A lone tyrosine stands among the lysines and arginines of the binding site on the target, an endonuclease domain-containing protein from Vibrio. The starting design is a 90-residue helical minibinder.

Target: MPLRTFNLKYQKKIRSQLRSNMPKPEEVLWQKIRRKQLGVKFRRQHGIGRYIVDFYCAELNLVIEIDGDSHFSDEGKEKDTIRDSFMETLGIKVLRFTNEEVMKQTESVLERLFNLVWSNNPL

Starting design: MSEAYKVVDQMAILFKQGKLDEMADLAIQNFKALEKEFAKPGATFDENPFKEFIDVVKEIFGGVSPDELSENQVIDYLEEMFQDYYEQNQ

Structure prediction before any mutation:
Amino acid sequence: MPLRTFNLKYQKKIRSQLRSNMPKPEEVLWQKIRRKQLGVKFRRQHGIGRYIVDFYCAELNLVIEIDGDSHFSDEGKEKDTIRDSFMETLGIKVLRFTNEEVMKQTESVLERLFNLVWSNNPL
Amino acid sequence: MSEAYKVVDQMAILFKQGKLDEMADLAIQNFKALEKEFAKPGATFDENPFKEFIDVVKEIFGGVSPDELSENQVIDYLEEMFQDYYEQNQ
Repeated sequence: MPLRTFNLKYQKKIRSQLRSNMPKPEEVLWQKIRRKQLGVKFRRQHGIGRYIVDFYCAELNLVIEIDGDSHFSDEGKEKDTIRDSFMETLGIKVLRFTNEEVMKQTESVLERLFNLVWSNNPL
Repeated sequence: MSEAYKVVDQMAILFKQGKLDEMADLAIQNFKALEKEFAKPGATFDENPFKEFIDVVKEIFGGVSPDELSENQVIDYLEEMFQDYYEQNQ
């Protein structure tokens, strides 16, 4: 990405942040898992094939998706099934949480993620 | 904790103090530590393009009052900026 495009991207992000009074579920979860807080590195907004996933951990081969209200529709459910099947063919595990789970049950989400990390450290 | 994260934390403190030039200088002085954490293993990067990148980072934060962002928000933007820089300049 050219530096001019980088500059515009972040100026837009910061202006949007300054006008927002509500944290996004993705930001809430990111603050809890960034910097290897669970023992593994996550990346956000990561590309896998034609999809961009909310979070990806290469060490665990794990995708985390946070579902918005549009995923409740029949079309949203079908798209999720197709996306998950694609990830499965690559050997990638998909873990889905709702916005409500992330915002209101954050500790339960983190405990589940922490347990996955520990289950993948056999010695 | 990696040295890179300590650098980012201190950069955010310097921004909150209104010390943009010192924030930029700290990043340049710690070029190798930031590379080690944010670049792929074994990748090496030139310092001069990094200085140009840091000038852009300084310009972005220079358009924002220190009171408008929390320290944690600054940390988050800095880490995202470094991640983007090193992922695109391999």

All structures and binding effects here are computed, not measured. Each mutant is compared with the parent, the best design so far.

## Mutant 1: Y5D

Y5D, in helix 1, is predicted to weaken binding. The parent's Tyr5 rests against target Arg35, whereas the mutant has no reliable placement. Aspartate suits the nearby positive charge but may be too short to replace that packing.

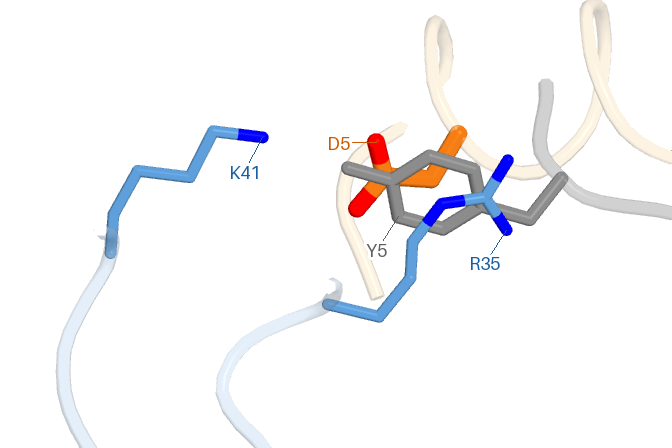
Y5D beside target Arg35 and Lys41, with the old side chain gray, the new one orange and target residues blue. Throughout, dashed lines are the polar contacts of just the one model drawn; the text goes by what most predictions agree on, which may be fewer bonds.

## Mutant 2: E37T

With E37T, in helix 2, computed binding goes down. Binder Glu37 forms a salt bridge with target Lys41, which neutral threonine cannot keep. That loss is a plausible cause, although the mutant's position is uncertain.

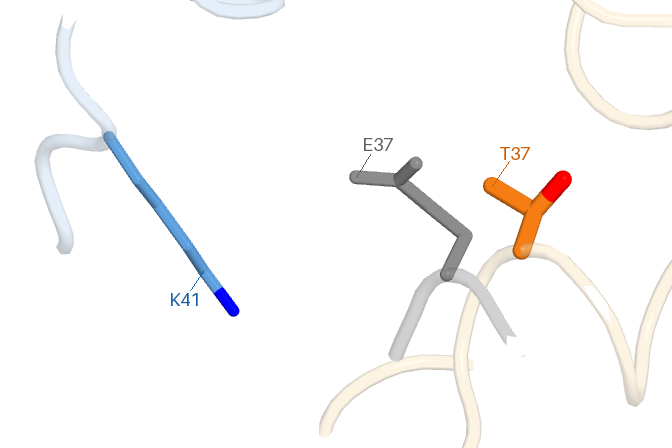
E37T beside target Lys41.

## Mutant 3: E37Y

E37Y is also predicted to impair binding, and yields no dependable complex. Both a small and a large neutral residue fall short, suggesting that the charge facing target Lys41 matters.

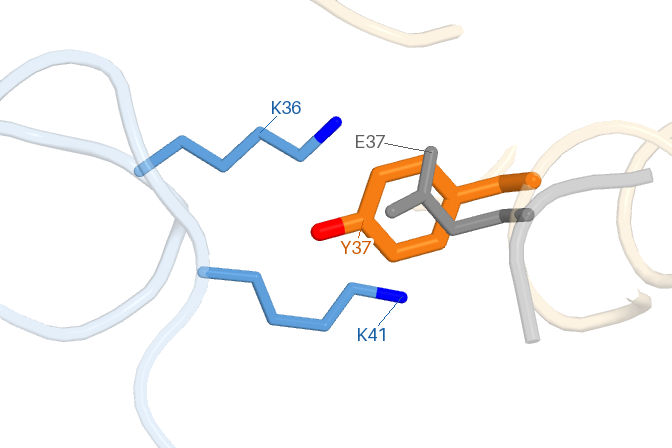
E37Y with target Lys36 and Lys41.

## Mutant 4: F53L

F53L, in helix 3, is predicted to be strongly deleterious. Binder Phe53 lies against target Leu3 and Phe6, and with leucine the binder finds no convincing fit. Though still hydrophobic, leucine probably covers this patch less fully than the ring.

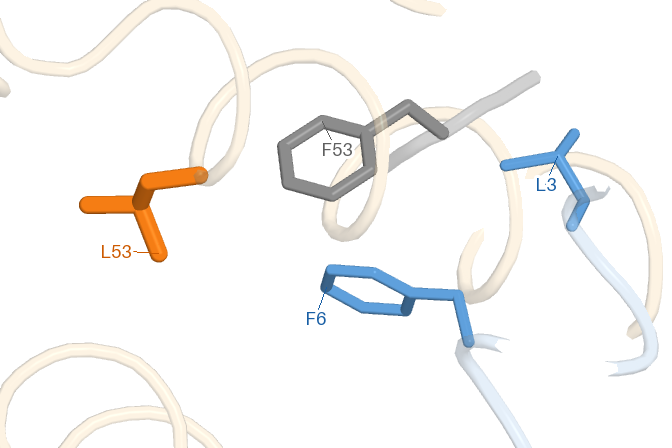
F53L overlaid on the parent's pose, near target Leu3 and Phe6.

## Mutant 5: E79V

The helix 4 swap E79V is predicted to be harmful. Binder Glu79 pairs with target Arg34 and Arg35 and leans on the latter. The mutant's contacts are uncertain, but valine lacks the charge and is less suited to a helix.

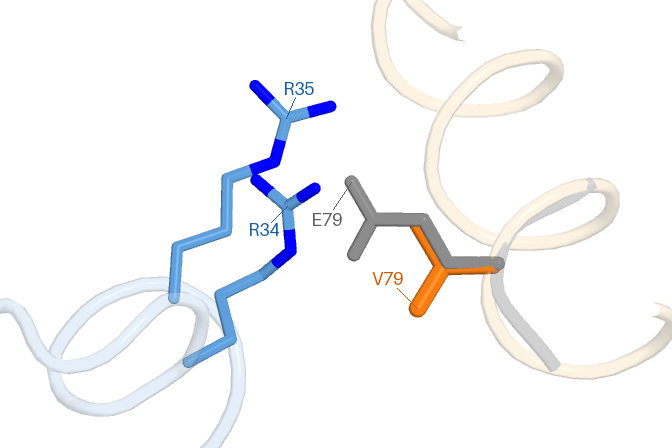
E79V overlaid on the parent's pose, near target Arg34 and Arg35.

## Mutant 6: M81I

Computed binding goes down with M81I, in helix 4. Binder Met81 nestles against target Phe6 and Tyr10, while the mutant cannot be placed reliably. Branched isoleucine may fit these rings less well than flexible methionine.

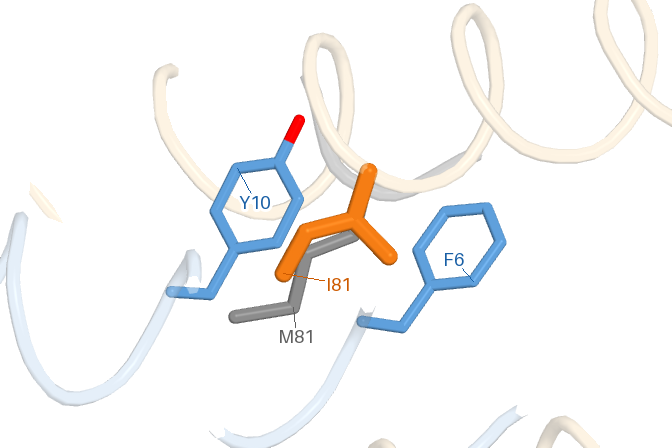
M81I with target Phe6 and Tyr10.

## Mutant 7: E80S

E80S, in helix 4, is predicted to weaken binding. Binder Glu80 meets target Tyr10 through packing and a backbone hydrogen bond, and forms a salt bridge with target Lys13. Serine gives no trustworthy complex, perhaps for lack of both reach and charge.

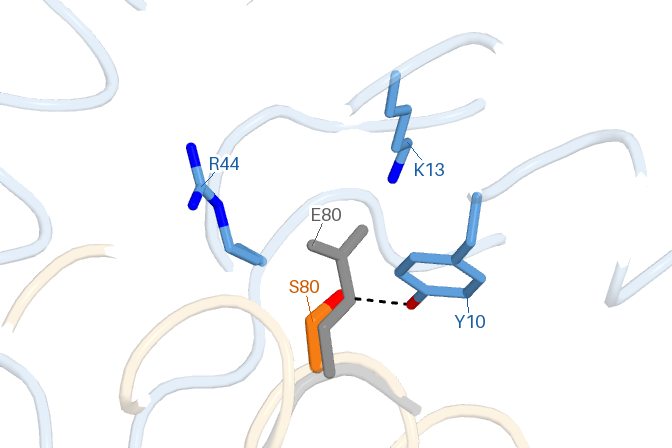
E80S with target Tyr10, Lys13 and Arg44.

## Mutant 8: Q83Y

Q83Y, in helix 4, is predicted to improve binding. Binder Gln83 only grazes target Arg43, but tyrosine lies against both Lys41 and Arg43, probably offering their long side chains a broad surface. Binder Asp76 also exchanges its hydrogen bond to target Gln31 for contacts with Trp30 and Arg44. This mutant becomes the parent.

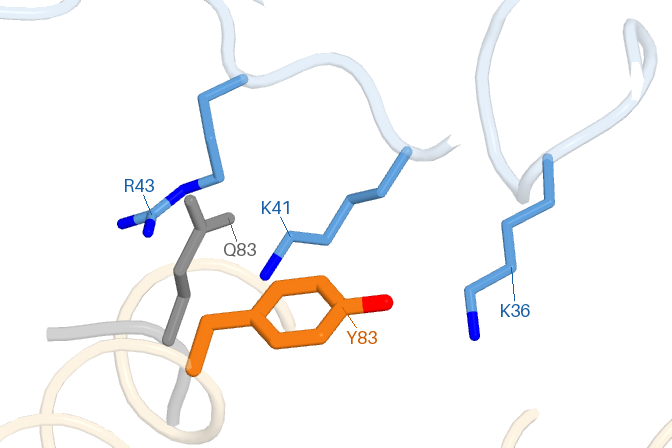
Q83Y with target Lys36, Lys41 and Arg43.

## Mutant 9: D84K and Y85I

Together, D84K and Y85I in helix 4 are predicted to impair binding severely. Binder Asp84 pairs with target Lys9 and Arg43 and hydrogen bonds to Tyr10, while binder Tyr85 only brushes target Phe6. No reliable complex emerges. Repulsion of the new lysine is a likely cause, but the swaps are not tested separately.

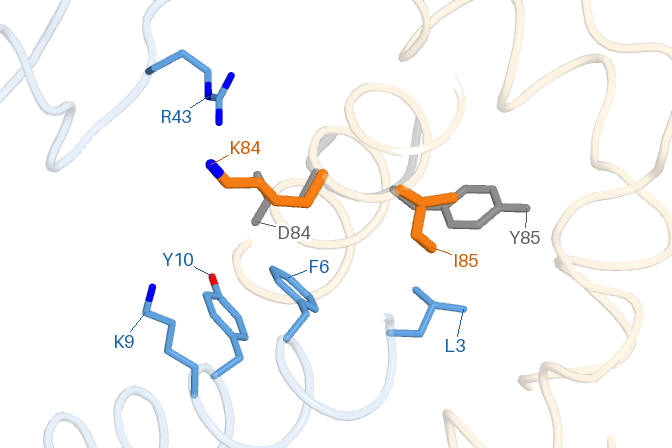
D84K and Y85I with target Phe6, Lys9, Tyr10 and Arg43.

## Mutant 10: Y77L

Y77L, in helix 4, is predicted to be neutral. Leucine keeps the packing against target Ile14 and Gln17, trades Tyr10 for Lys13, and loses the hydrogen bond to Gln17. That bond thus appears dispensable, though the parent keeps Tyr77.

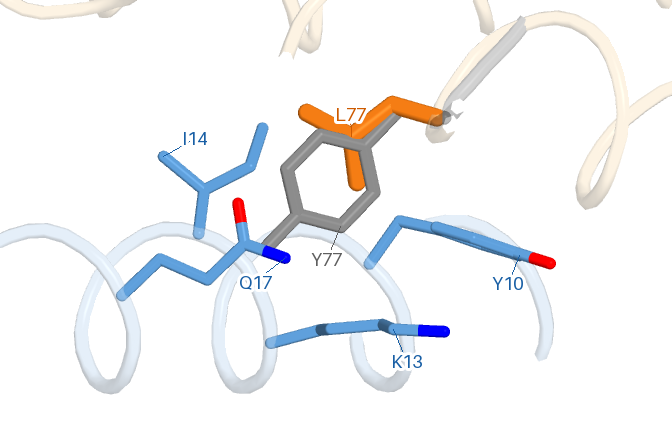
Y77L with target Tyr10, Lys13, Ile14 and Gln17.

## Mutant 11: E79R

E79R is predicted to be deleterious. The parent's Glu79 pairs with target Arg35, whereas arginine finds no stable partner, and binder Tyr5 and Asp9 lose hold of Arg35 too. Taken with E79V, this suggests that the position needs an acid.

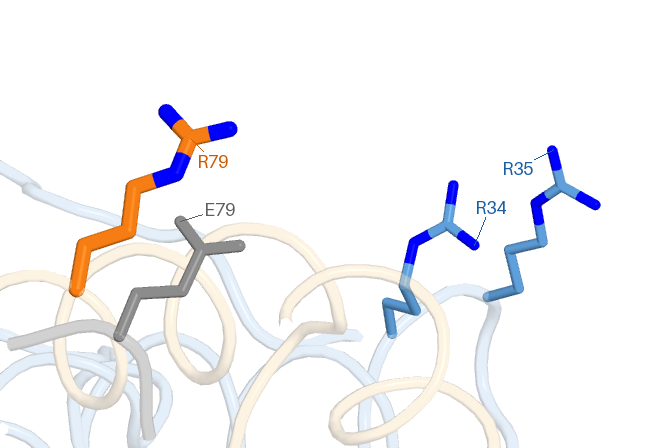
E79R with target Arg34 and Arg35.

## Mutant 12: D84W

Computed binding goes down sharply with D84W, and the binder's placement becomes uncertain. Tryptophan cannot replace the salt bridges to target Lys9 and Arg43, and its bulk may crowd Tyr10. Both mutants at this position are consistent with a need for negative charge.

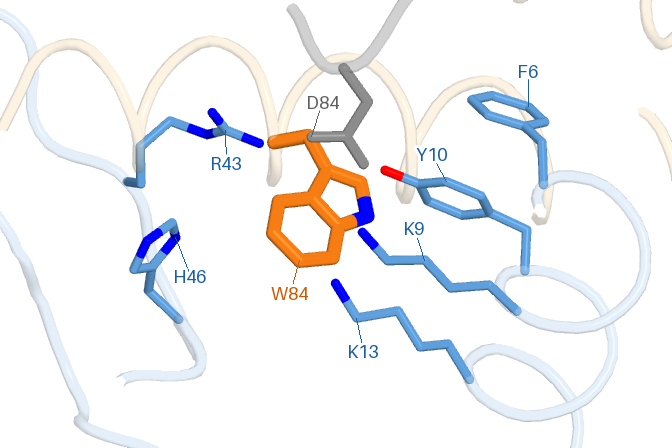
D84W overlaid on the parent's pose, near target Lys9, Tyr10 and Arg43.

## Mutant 13: Y5E

Y5E is predicted to strengthen binding. Glutamate keeps tyrosine's packing against target Arg35 and adds a backbone hydrogen bond to it and a salt bridge to Lys36. Binder Asn72, Ile75 and Asp76 gain packing around target Arg34 and Arg35, though Asp76 loses target Arg44. One extra methylene may explain the contrast with Y5D, which is made in an earlier parent. The swap is carried forward.

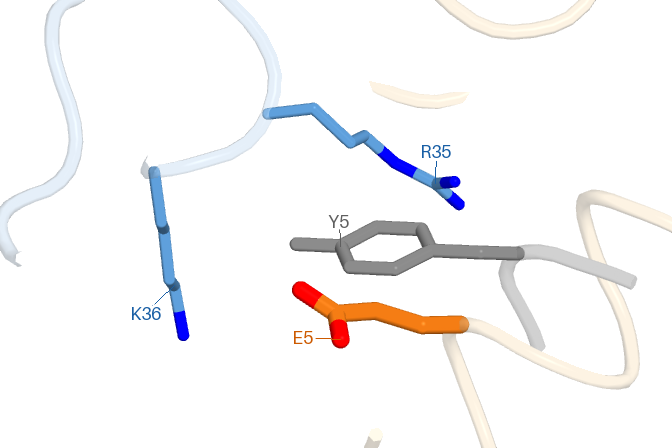
Y5E with target Arg35 and Lys36.

## Mutant 14: Y83T and Q88I

The helix 4 pair Y83T and Q88I is predicted to be very harmful. Threonine removes the ring lying against target Lys41 and Arg43, and isoleucine lacks the amide with which binder Gln88 bonds to the backbone of target Met1. The complex is poorly defined, and either loss could be responsible.

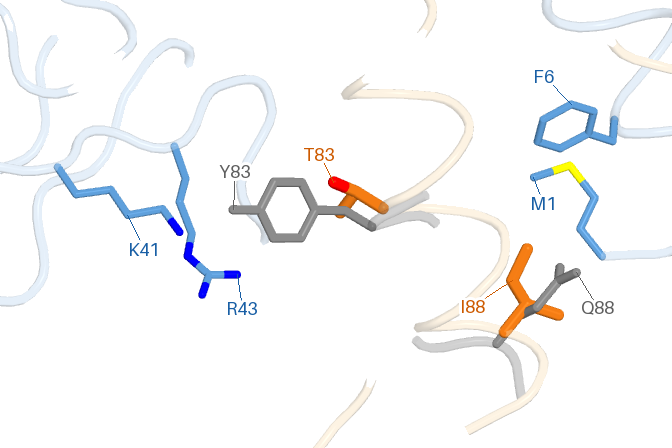
Y83T and Q88I with target Met1, Phe6, Lys41 and Arg43.

## Mutant 15: D76T and E80R

With D76T and E80R, both in helix 4, computed binding goes down steeply. In the parent, Asp76 engages target Trp30 and Arg34, and Glu80 engages target Tyr10 and Arg43. The mutant has no credible fit, plausibly because it removes two salt bridges and brings positive charge to a basic surface. Neither swap can be blamed alone.

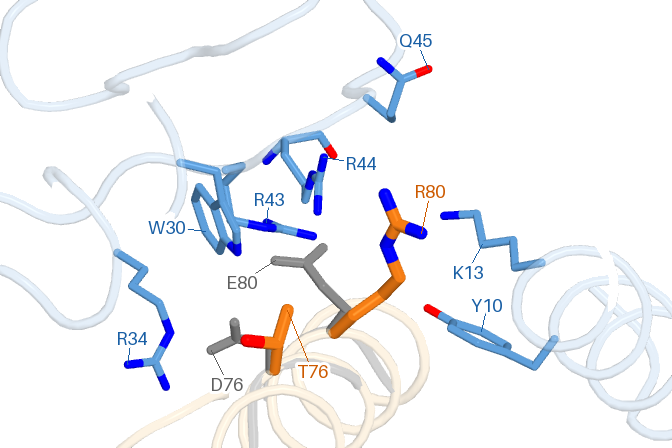
D76T and E80R overlaid on the parent's pose, near target Tyr10, Trp30, Arg34 and Arg43.

## Mutant 16: L34F and E80D

Combining L34F in helix 2 with E80D is predicted to be beneficial. Binder position 34 makes no consistent target contact before or after. Binder Asp80 keeps the contacts with target Tyr10 but moves its packing and salt bridge from Arg43 to Arg44. The shorter acid may fit better, although Phe34 could act within the binder. Both swaps join the parent.

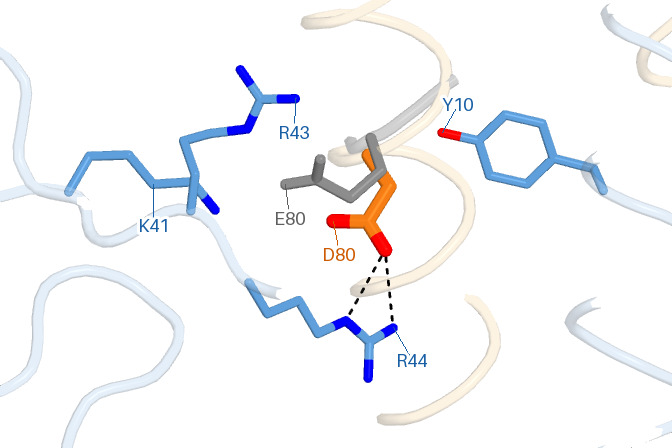
E80D with target Tyr10, Lys41, Arg43 and Arg44.

## Mutant 17: I75Q

I75Q, in helix 4, is predicted to impair binding. Glutamine still lies against target Arg35 and adds a hydrogen bond to Arg34. However, binder Glu37 and Asp84 lose salt bridges to target Lys36 and Arg43, respectively, which may outweigh the local gain.

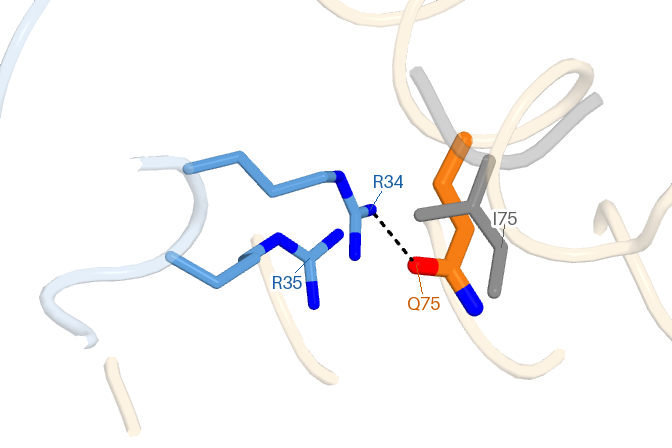
I75Q with target Arg34 and Arg35.

## Mutant 18: E68I

The loop swap E68I is predicted to be harmless but brings no clear gain, so it is not kept. Both side chains touch target Leu18, and added hydrophobicity seems to matter little here.

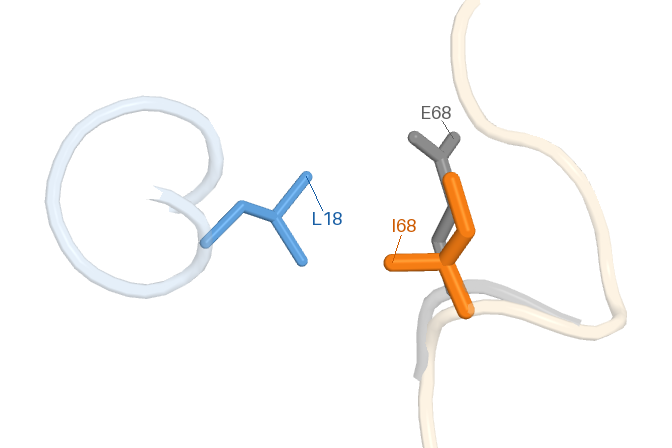
E68I beside target Leu18.

## The final design

The best design is mutant 16, which carries Y5E, L34F, E80D and Q83Y. Its computed binding is far better than that of the start, and its interface is confidently predicted.

Final design: MSEAEKVVDQMAILFKQGKLDEMADLAIQNFKAFEKEFAKPGATFDENPFKEFIDVVKEIFGGVSPDELSENQVIDYLEDMFYDYYEQNQ

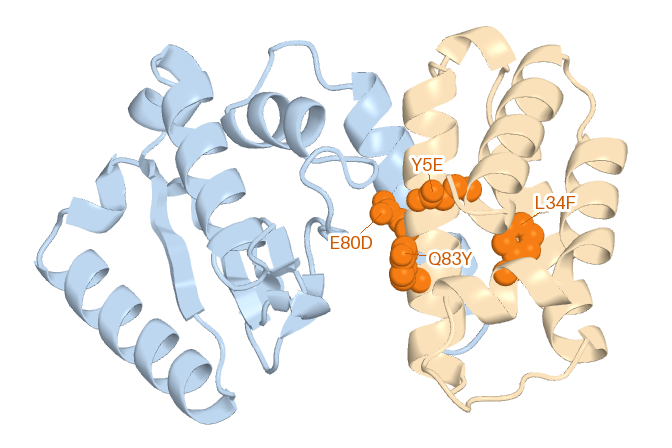
The final complex, with the target pale blue, the binder pale orange and side chains that differ from the start as orange spheres.

## What the target wants

The predictions favor an acidic binder face against this basic site. In helix 4, Asp76 pairs with target Arg34, Glu79 with target Arg35 and Lys41, Asp80 with target Arg44, and Asp84 with target Lys9 and Arg43. Glutamates at binder positions 5 and 37 reach target Lys36.

They also favor well-matched packing: binder Phe53 and Met81 on the patch of target Leu3, Phe6 and Tyr10, binder Ile75 on target Arg35, and binder Tyr83 across target Lys41 and Arg43. Binder positions 68 and 77 tolerate the aliphatic swaps tried. The predictions argue against neutralizing or reversing the salt-bridging acids, shortening position 5 to aspartate, making position 75 polar, and treating the hydrophobic side chains at 53 and 81 as freely replaceable.